# Side-chain swaps in a minibinder against a bacteriocin immunity protein

The binder covers a mostly helical surface of a bacteriocin immunity protein from Lactobacillaceae, where exposed hydrophobic side chains lie among polar and basic residues, with loops at either end. The starting design is a 72-residue minibinder that lays its first helix along this surface, with its second helix alongside.

Target sequence: MEVSKMNKRASLWSQMDELIKSEELSAEEKKILSDAKTQLNNNVDDEKVAAQLKSRLSFLSIKGSLSATVVPLFTELSRLYLGYGRRGNISIN

Starting binder: PSLEELKKILKALYNIEAIVTSIYTDLMAEAKKAGDDEEFDRNESIMEEILSMLEFLKEKTKKLIEEKEANQ

Nothing here is measured: every structure is a prediction, and every outcome is a computed judgment of the interface. Each variant is compared with the parent sequence, the best design up to that point. All swaps are in the binder.

## Met28 to Glu

Swapping Met28 to Glu in the first helix scores far below the parent sequence. The methionine rests against target Leu82, while the variant cannot be placed reliably. A carboxylate is probably a poor partner for that hydrophobic side chain.

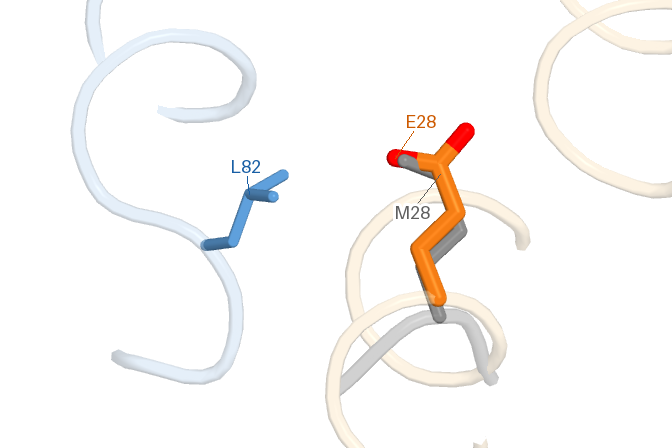
Met28 to Glu beside target Leu82, with the old side chain gray, the new one orange and the target blue. These views use one predicted model apiece and draw its polar contacts as dashes; only those that persist from model to model count as bonds in the text.

## Glu30 to Asn

Glu30 to Asn scores about level with the parent sequence, which is retained. Neither side chain holds a steady contact with the target, so the charge here seems dispensable.

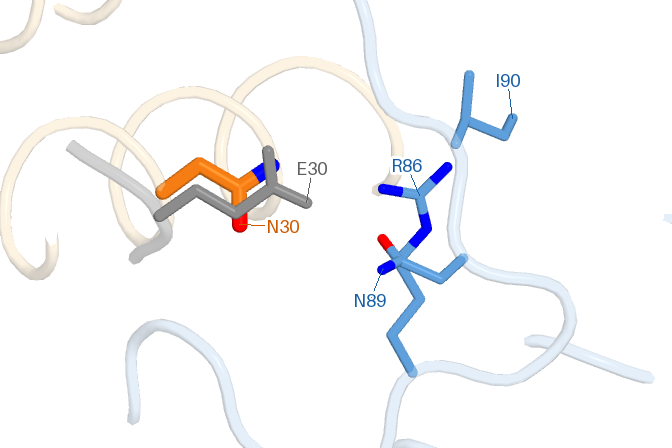
Glu30 to Asn, with target Arg86, Asn89 and Ile90.

## Glu17 to Tyr, Thr21 to Ile, Glu55 to Lys

With Glu17 to Tyr, Thr21 to Ile and Glu55 to Lys, the design is far less likely to bind, by the model. Binder Glu17 lies against target Val71 and hydrogen-bonds to Thr75. Binder Thr21 grazes target Phe74, Thr75 and Ser78, while Glu55, in the second helix, has no steady partner. The variant finds no dependable placement, perhaps because larger side chains crowd the surface around target Thr75.

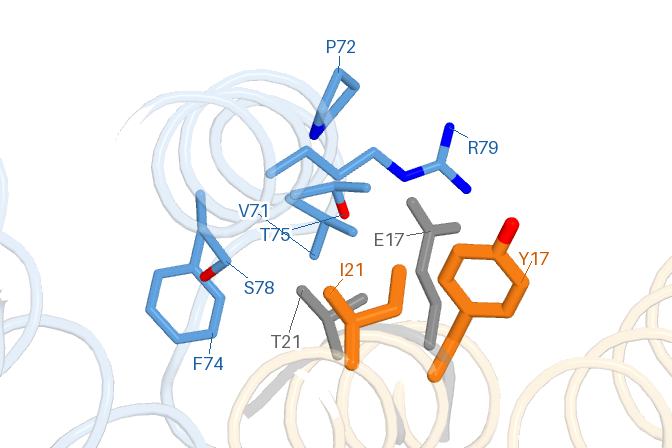
Glu17 to Tyr and Thr21 to Ile, with target Val71, Phe74, Thr75 and Ser78.

## Lys11 to Trp

Lys11 to Trp scores far below the parent sequence. The lysine, early in the first helix, hydrogen-bonds to the backbone of target Leu66. A rigid indole plausibly cannot reach that loop as a flexible amine does, though the variant's position is too uncertain to confirm this.

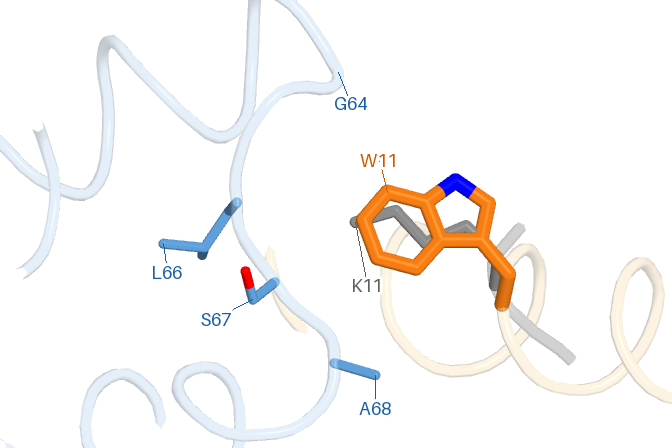
Lys11 to Trp, with target Gly64, Leu66, Ser67 and Ala68.

## Glu17 to Tyr, Phe56 to Val, Glu59 to Lys

Combining Glu17 to Tyr, Phe56 to Val and Glu59 to Lys makes binding less likely, by the model. No reliable complex emerges. Of the original residues, only Glu17 steadily touches the target, at Val71 and Thr75. The tyrosine is therefore a suspect, but the other swaps could affect the binder's own fold.

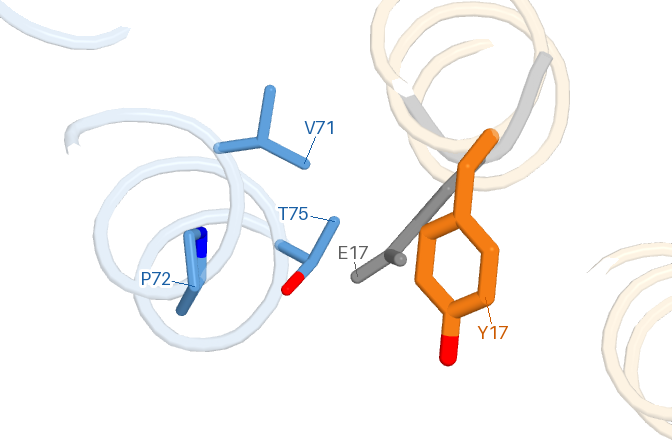
Glu17 to Tyr, with target Val71, Pro72 and Thr75.

## Tyr14 to His, Asp26 to Arg, Ala29 to Ser

The variant carrying Tyr14 to His, Asp26 to Arg and Ala29 to Ser scores far below the parent sequence. Binder Tyr14 covers target Ala68, Val71 and Pro72, binder Asp26 forms a salt bridge with target Lys54, and binder Ala29 meets target Gly83. The new docking is uncertain, and either the smaller ring or the reversed charge could contribute.

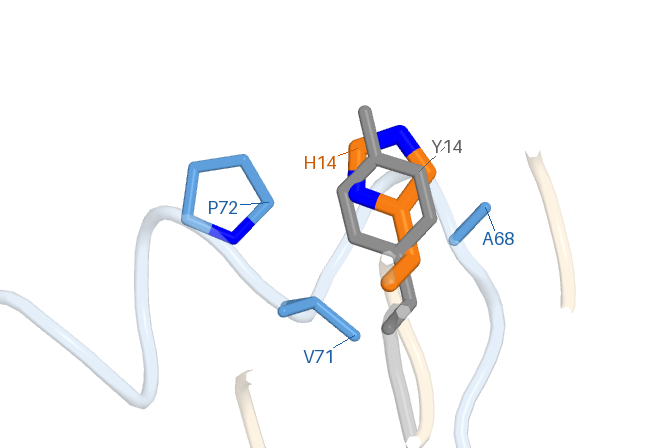
Tyr14 to His, with target Ala68, Val71 and Pro72.

## Ser22 to Met, Asp26 to Ser, Met28 to Val

Predicted binding becomes far less likely after Ser22 to Met, Asp26 to Ser and Met28 to Val. The original residues meet target Phe74, Lys54 and Leu82 respectively, and the variant has no trustworthy placement. Serine cannot form the salt bridge and valine has less reach than methionine, but these possible costs cannot be separated.

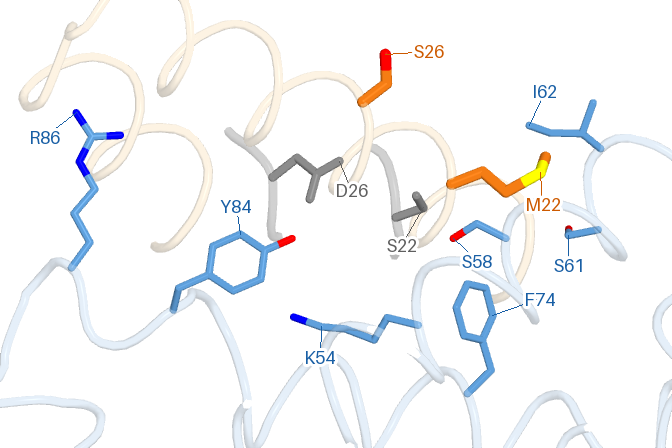
Ser22 to Met and Asp26 to Ser, with target Lys54, Ile62 and Phe74.

## Tyr14 to Lys, Ile19 to Tyr, Glu30 to Asp

Together, Tyr14 to Lys, Ile19 to Tyr and Glu30 to Asp score far below the parent sequence. A charged chain replaces the ring over target Ala68, Val71 and Pro72, and a bulky ring replaces an isoleucine that only brushes target Ser61. Either might explain the unresolved docking more readily than the swap of binder Glu30, which has no steady contact.

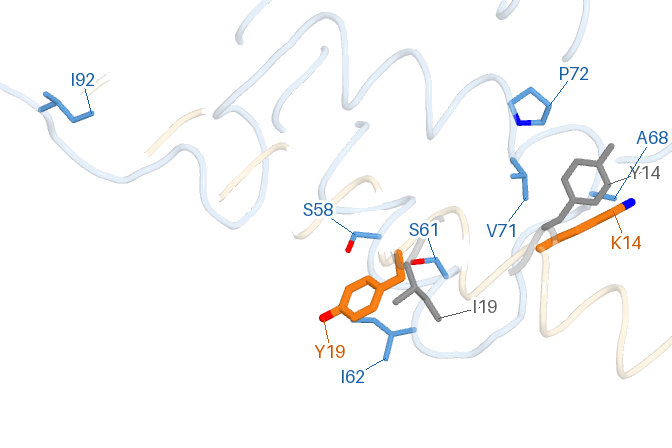
Tyr14 to Lys and Ile19 to Tyr, with target Ser61, Ala68, Val71 and Pro72.

## Tyr14 to Trp, Glu17 to Arg, Phe40 to Tyr

By the model, Tyr14 to Trp, Glu17 to Arg and Phe40 to Tyr leave the design far less likely to bind. Binder Tyr14 and Glu17 share target Val71, while Phe40 reaches from the second helix to target Leu82. The variant cannot be positioned with confidence. Keeping aromatic rings is not enough in this combination, possibly because of added bulk or charge.

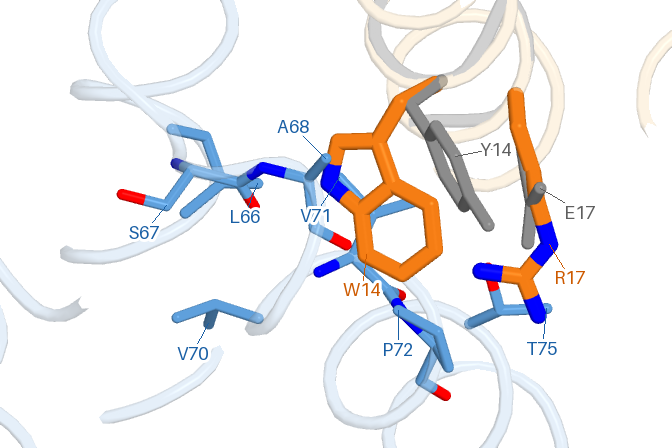
Tyr14 to Trp and Glu17 to Arg, overlaid on the parent's pose, with target Ala68, Val71, Pro72 and Thr75.

## Glu17 to Tyr, Ile19 to Ala, Glu48 to Arg

Glu17 to Tyr, now with Ile19 to Ala and Glu48 to Arg, scores far below the parent sequence. Binder Glu48 forms a salt bridge with target Arg79, which an arginine would be expected to repel. The swaps also alter the partners of target Val71, Thr75 and Ser61, and without a reliable complex the cause stays open.

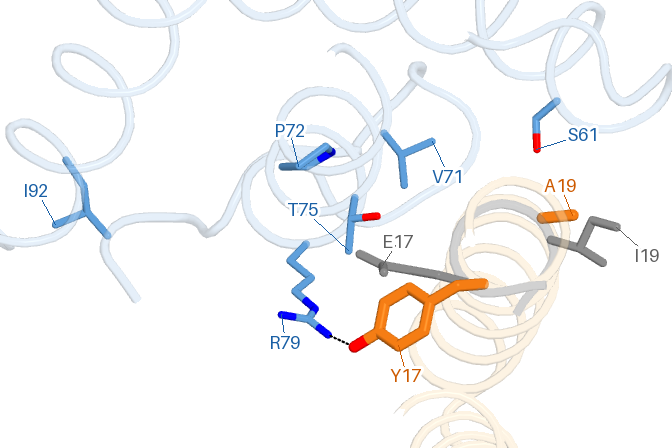
Glu17 to Tyr and Ile19 to Ala, with target Ser61, Val71, Thr75 and Arg79.

## Thr21 to Ile

On its own, Thr21 to Ile scores far below the parent sequence. Threonine skims target Phe74, Thr75 and Ser78, and isoleucine leaves the docking uncertain. Light contact may conceal a space too tight for a larger residue. This swap could suffice to explain the earlier triple that contains it.

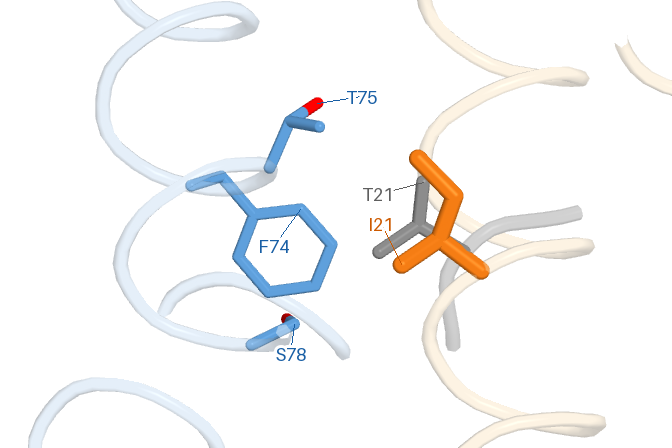
Thr21 to Ile, with target Phe74, Thr75 and Ser78.

## Glu17 to His, Asp37 to Lys, Ile46 to Thr

With Glu17 to His, Asp37 to Lys and Ile46 to Thr, the variant scores above the parent sequence, and all three swaps carry forward. Histidine keeps the contact with target Val71 and the hydrogen bond to Thr75, so that role needs no negative charge. Neither second-helix position contacts the target steadily, before or after.

Elsewhere, binder Lys11 gains a hydrogen bond to the backbone of target Gly64, and binder Asp26 and Ala29 reach target Arg86 and Leu82 respectively. Binder Tyr14 loses target Pro72, and binder Ala18 loses target Val71. The helix may be settling differently, but no single swap can take the credit.

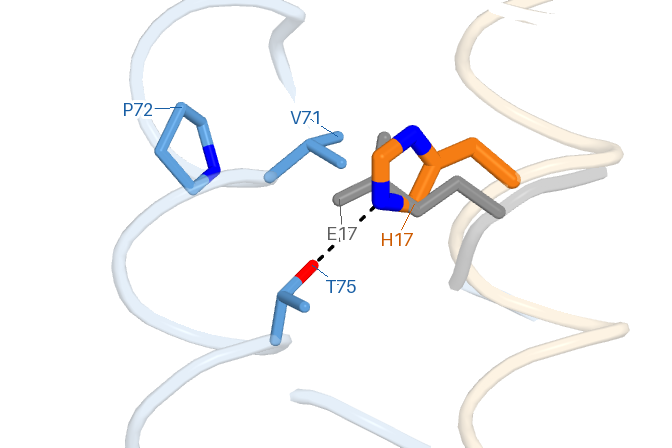
Glu17 to His, with target Val71, Pro72 and Thr75.

## Asn15 to Gln

Asn15 to Gln makes the design more likely to bind, by the model, and joins the parent sequence. Asparagine only grazes target Ser61 and Gly64. Glutamine lies against target Gly64 and Leu66 and hydrogen-bonds to the Leu66 backbone. Its extra methylene apparently brings the amide within reach of the loop, where backbone groups are free to take a partner.

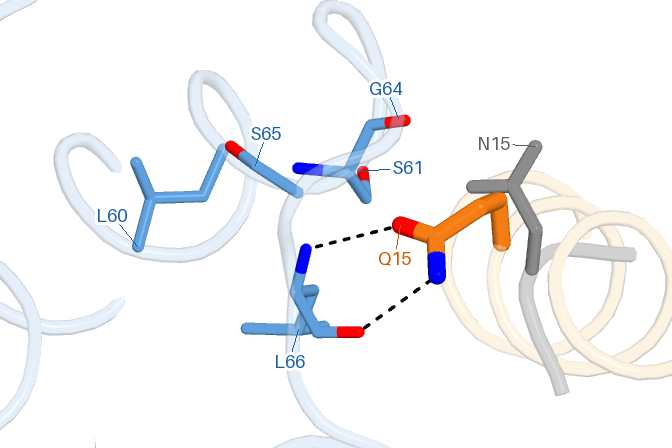
Asn15 to Gln, with target Ser61, Gly64, Ser65 and Leu66.

## Thr21 to Val, Ser22 to Gly, Glu39 to Leu

The variant with Thr21 to Val, Ser22 to Gly and Glu39 to Leu scores above the parent sequence and replaces it. In the parent, Thr21 rests on target Thr75, whereas valine engages both Thr75 and Phe74. Valine is nonpolar and about threonine's size, which may be why it is accommodated where isoleucine is not. Binder Gly22 touches target Phe74 more lightly than serine does, and position 39 remains without a steady contact.

Binder Gln15 adds a hydrogen bond to the backbone of target Ser65, and binder Ile19 settles against target Ser61, while binder Asp26 and Glu30 lose contacts with target Arg86. The gain belongs to the swaps jointly.

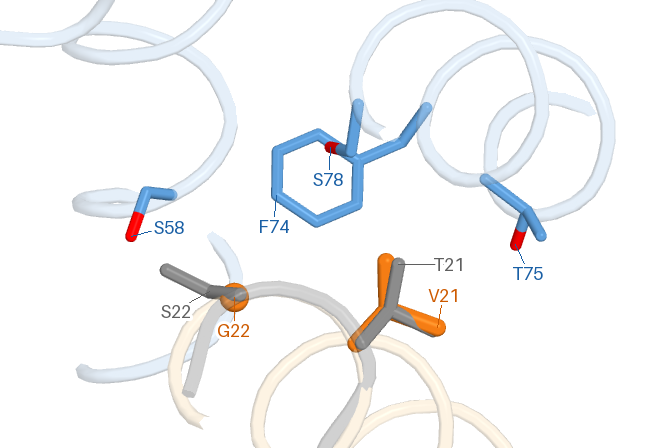
Thr21 to Val and Ser22 to Gly, with target Ser58, Phe74, Thr75 and Ser78.

## Gln15 to Ser, Asp26 to Val, Leu51 to Asp

Gln15 to Ser, Asp26 to Val and Leu51 to Asp together score far below the parent sequence. The binder docks differently, and Ser15, probably too short, loses the contacts with target Gly64, Ser65 and Leu66. Binder position 26 trades target Arg87 for Phe59. Binder Asp51 forms a salt bridge with target Arg79, which leucine only brushes, but this does not rescue the variant.

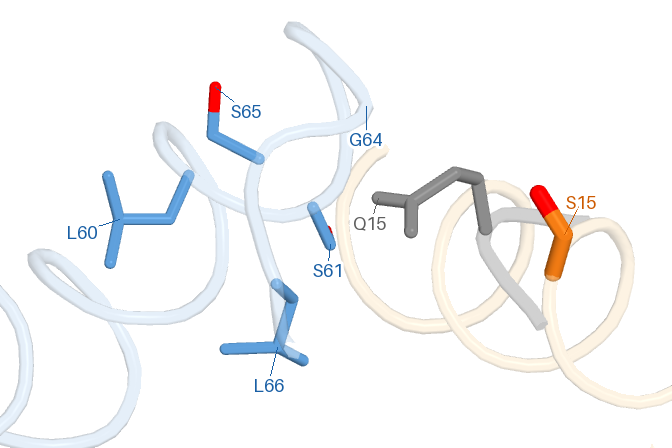
Gln15 to Ser, with target Gly64, Ser65 and Leu66.

## Thr25 to His

After Thr25 to His, modelled binding is far less likely. Threonine sits against target Ser78 and Leu82, while histidine meets target Lys54 and Leu82. The binder shifts, its Met28 and Ala29 leave target Leu82, and its Gln15 loses the bond to target Ser65. The ring seems to lever the helix out of position.

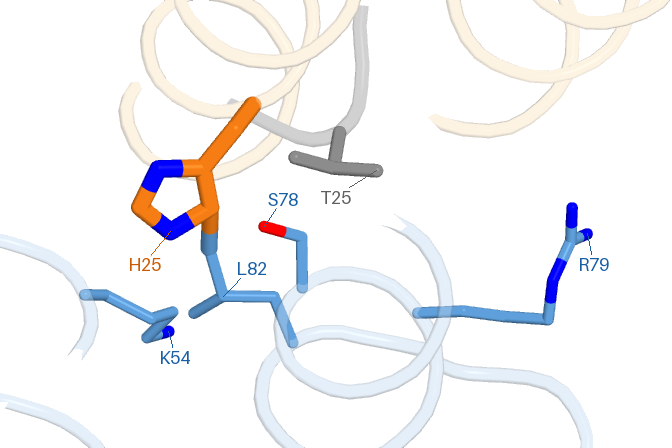
Thr25 to His, with target Lys54, Ser78, Arg79 and Leu82.

## Gly22 to Leu

Gly22 to Leu scores much the same as the parent sequence and is not kept. Glycine skims target Phe74, whereas leucine rests on both Phe74 and Ile62. Binder Glu30 regains a salt bridge with target Arg86, but binder Gln15 loses its bond to target Ser65 and its packing against Leu66. Gains and losses may cancel.

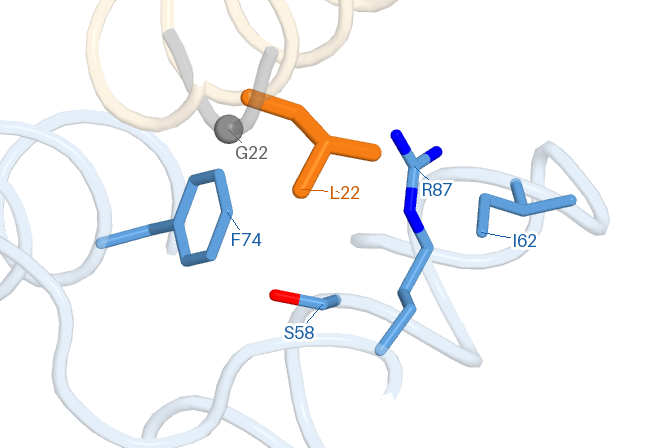
Gly22 to Leu, with target Ser58, Ile62, Phe74 and Arg87.

## Gln15 to Arg, Ile19 to Glu, Thr25 to Ile

The combination of Gln15 to Arg, Ile19 to Glu and Thr25 to Ile scores far below the parent sequence. Binder Gln15 holds the target's Gly64 to Leu66 loop, binder Ile19 meets target Ser61, and binder Thr25 meets target Ser78 and Leu82. No dependable arrangement is predicted, and the new charges or the extra bulk at position 25 could be responsible.

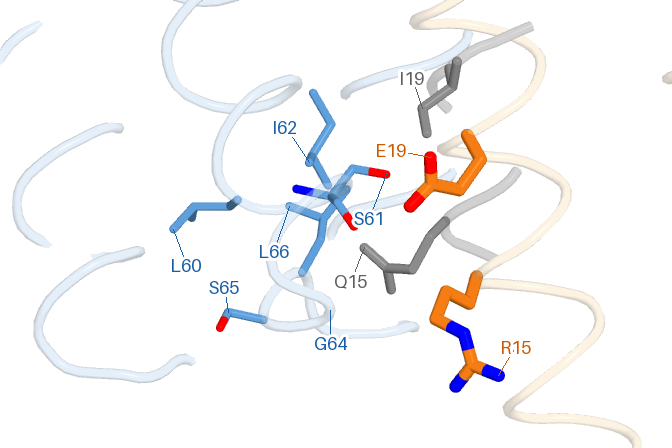
Gln15 to Arg and Ile19 to Glu, with target Ser61, Gly64, Ser65 and Leu66.

## The resulting design

The best design overall: PSLEELKKILKALYQIHAIVVGIYTDLMAEAKKAGDKELFDRNESTMEEILSMLEFLKEKTKKLIEEKEANQ

It scores far above the start, with a confidently predicted interface. It carries Asn15 to Gln, Glu17 to His, Thr21 to Val, Ser22 to Gly, Asp37 to Lys, Glu39 to Leu and Ile46 to Thr.

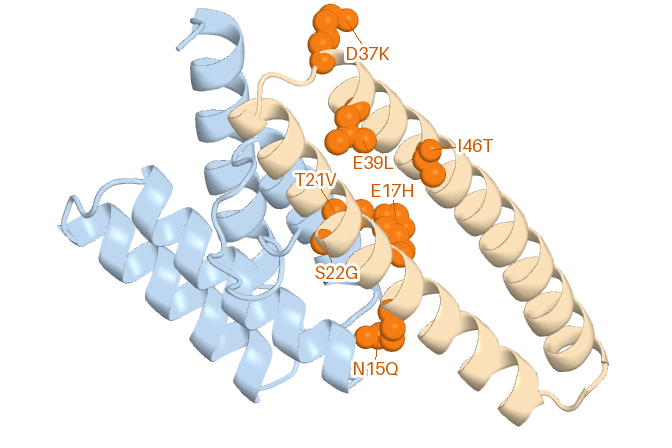
The final complex, with the target pale blue, the binder pale orange and side chains that differ from the start as orange spheres.

## What this target wants from a binder

The predictions favor a closely fitted first helix with hydrogen-bonding side chains long enough to reach the target's Gly64 to Leu66 loop. Single swaps support binder Gln15 over asparagine and Lys11 over tryptophan. Further along, the favored design has Tyr14 over target Ala68 and Val71, and a hydrogen-bonding His17 beside target Thr75.

Compact binder residues, Ala18, Val21 and Thr25, suit the stretch across target Phe74, Thr75 and Ser78, while binder position 22 tolerates glycine or leucine. Nonpolar binder Met28, Ala29 and Phe40 surround target Leu82, and acidic binder Glu48 pairs with target Arg79.

In the binder, the predictions argue most directly against Trp11, Ile21, His25 and Glu28. Tyrosine at position 17, replacing Tyr14 and reversing the charge at positions 26 or 48 also look unfavorable, though that evidence comes only from combined swaps.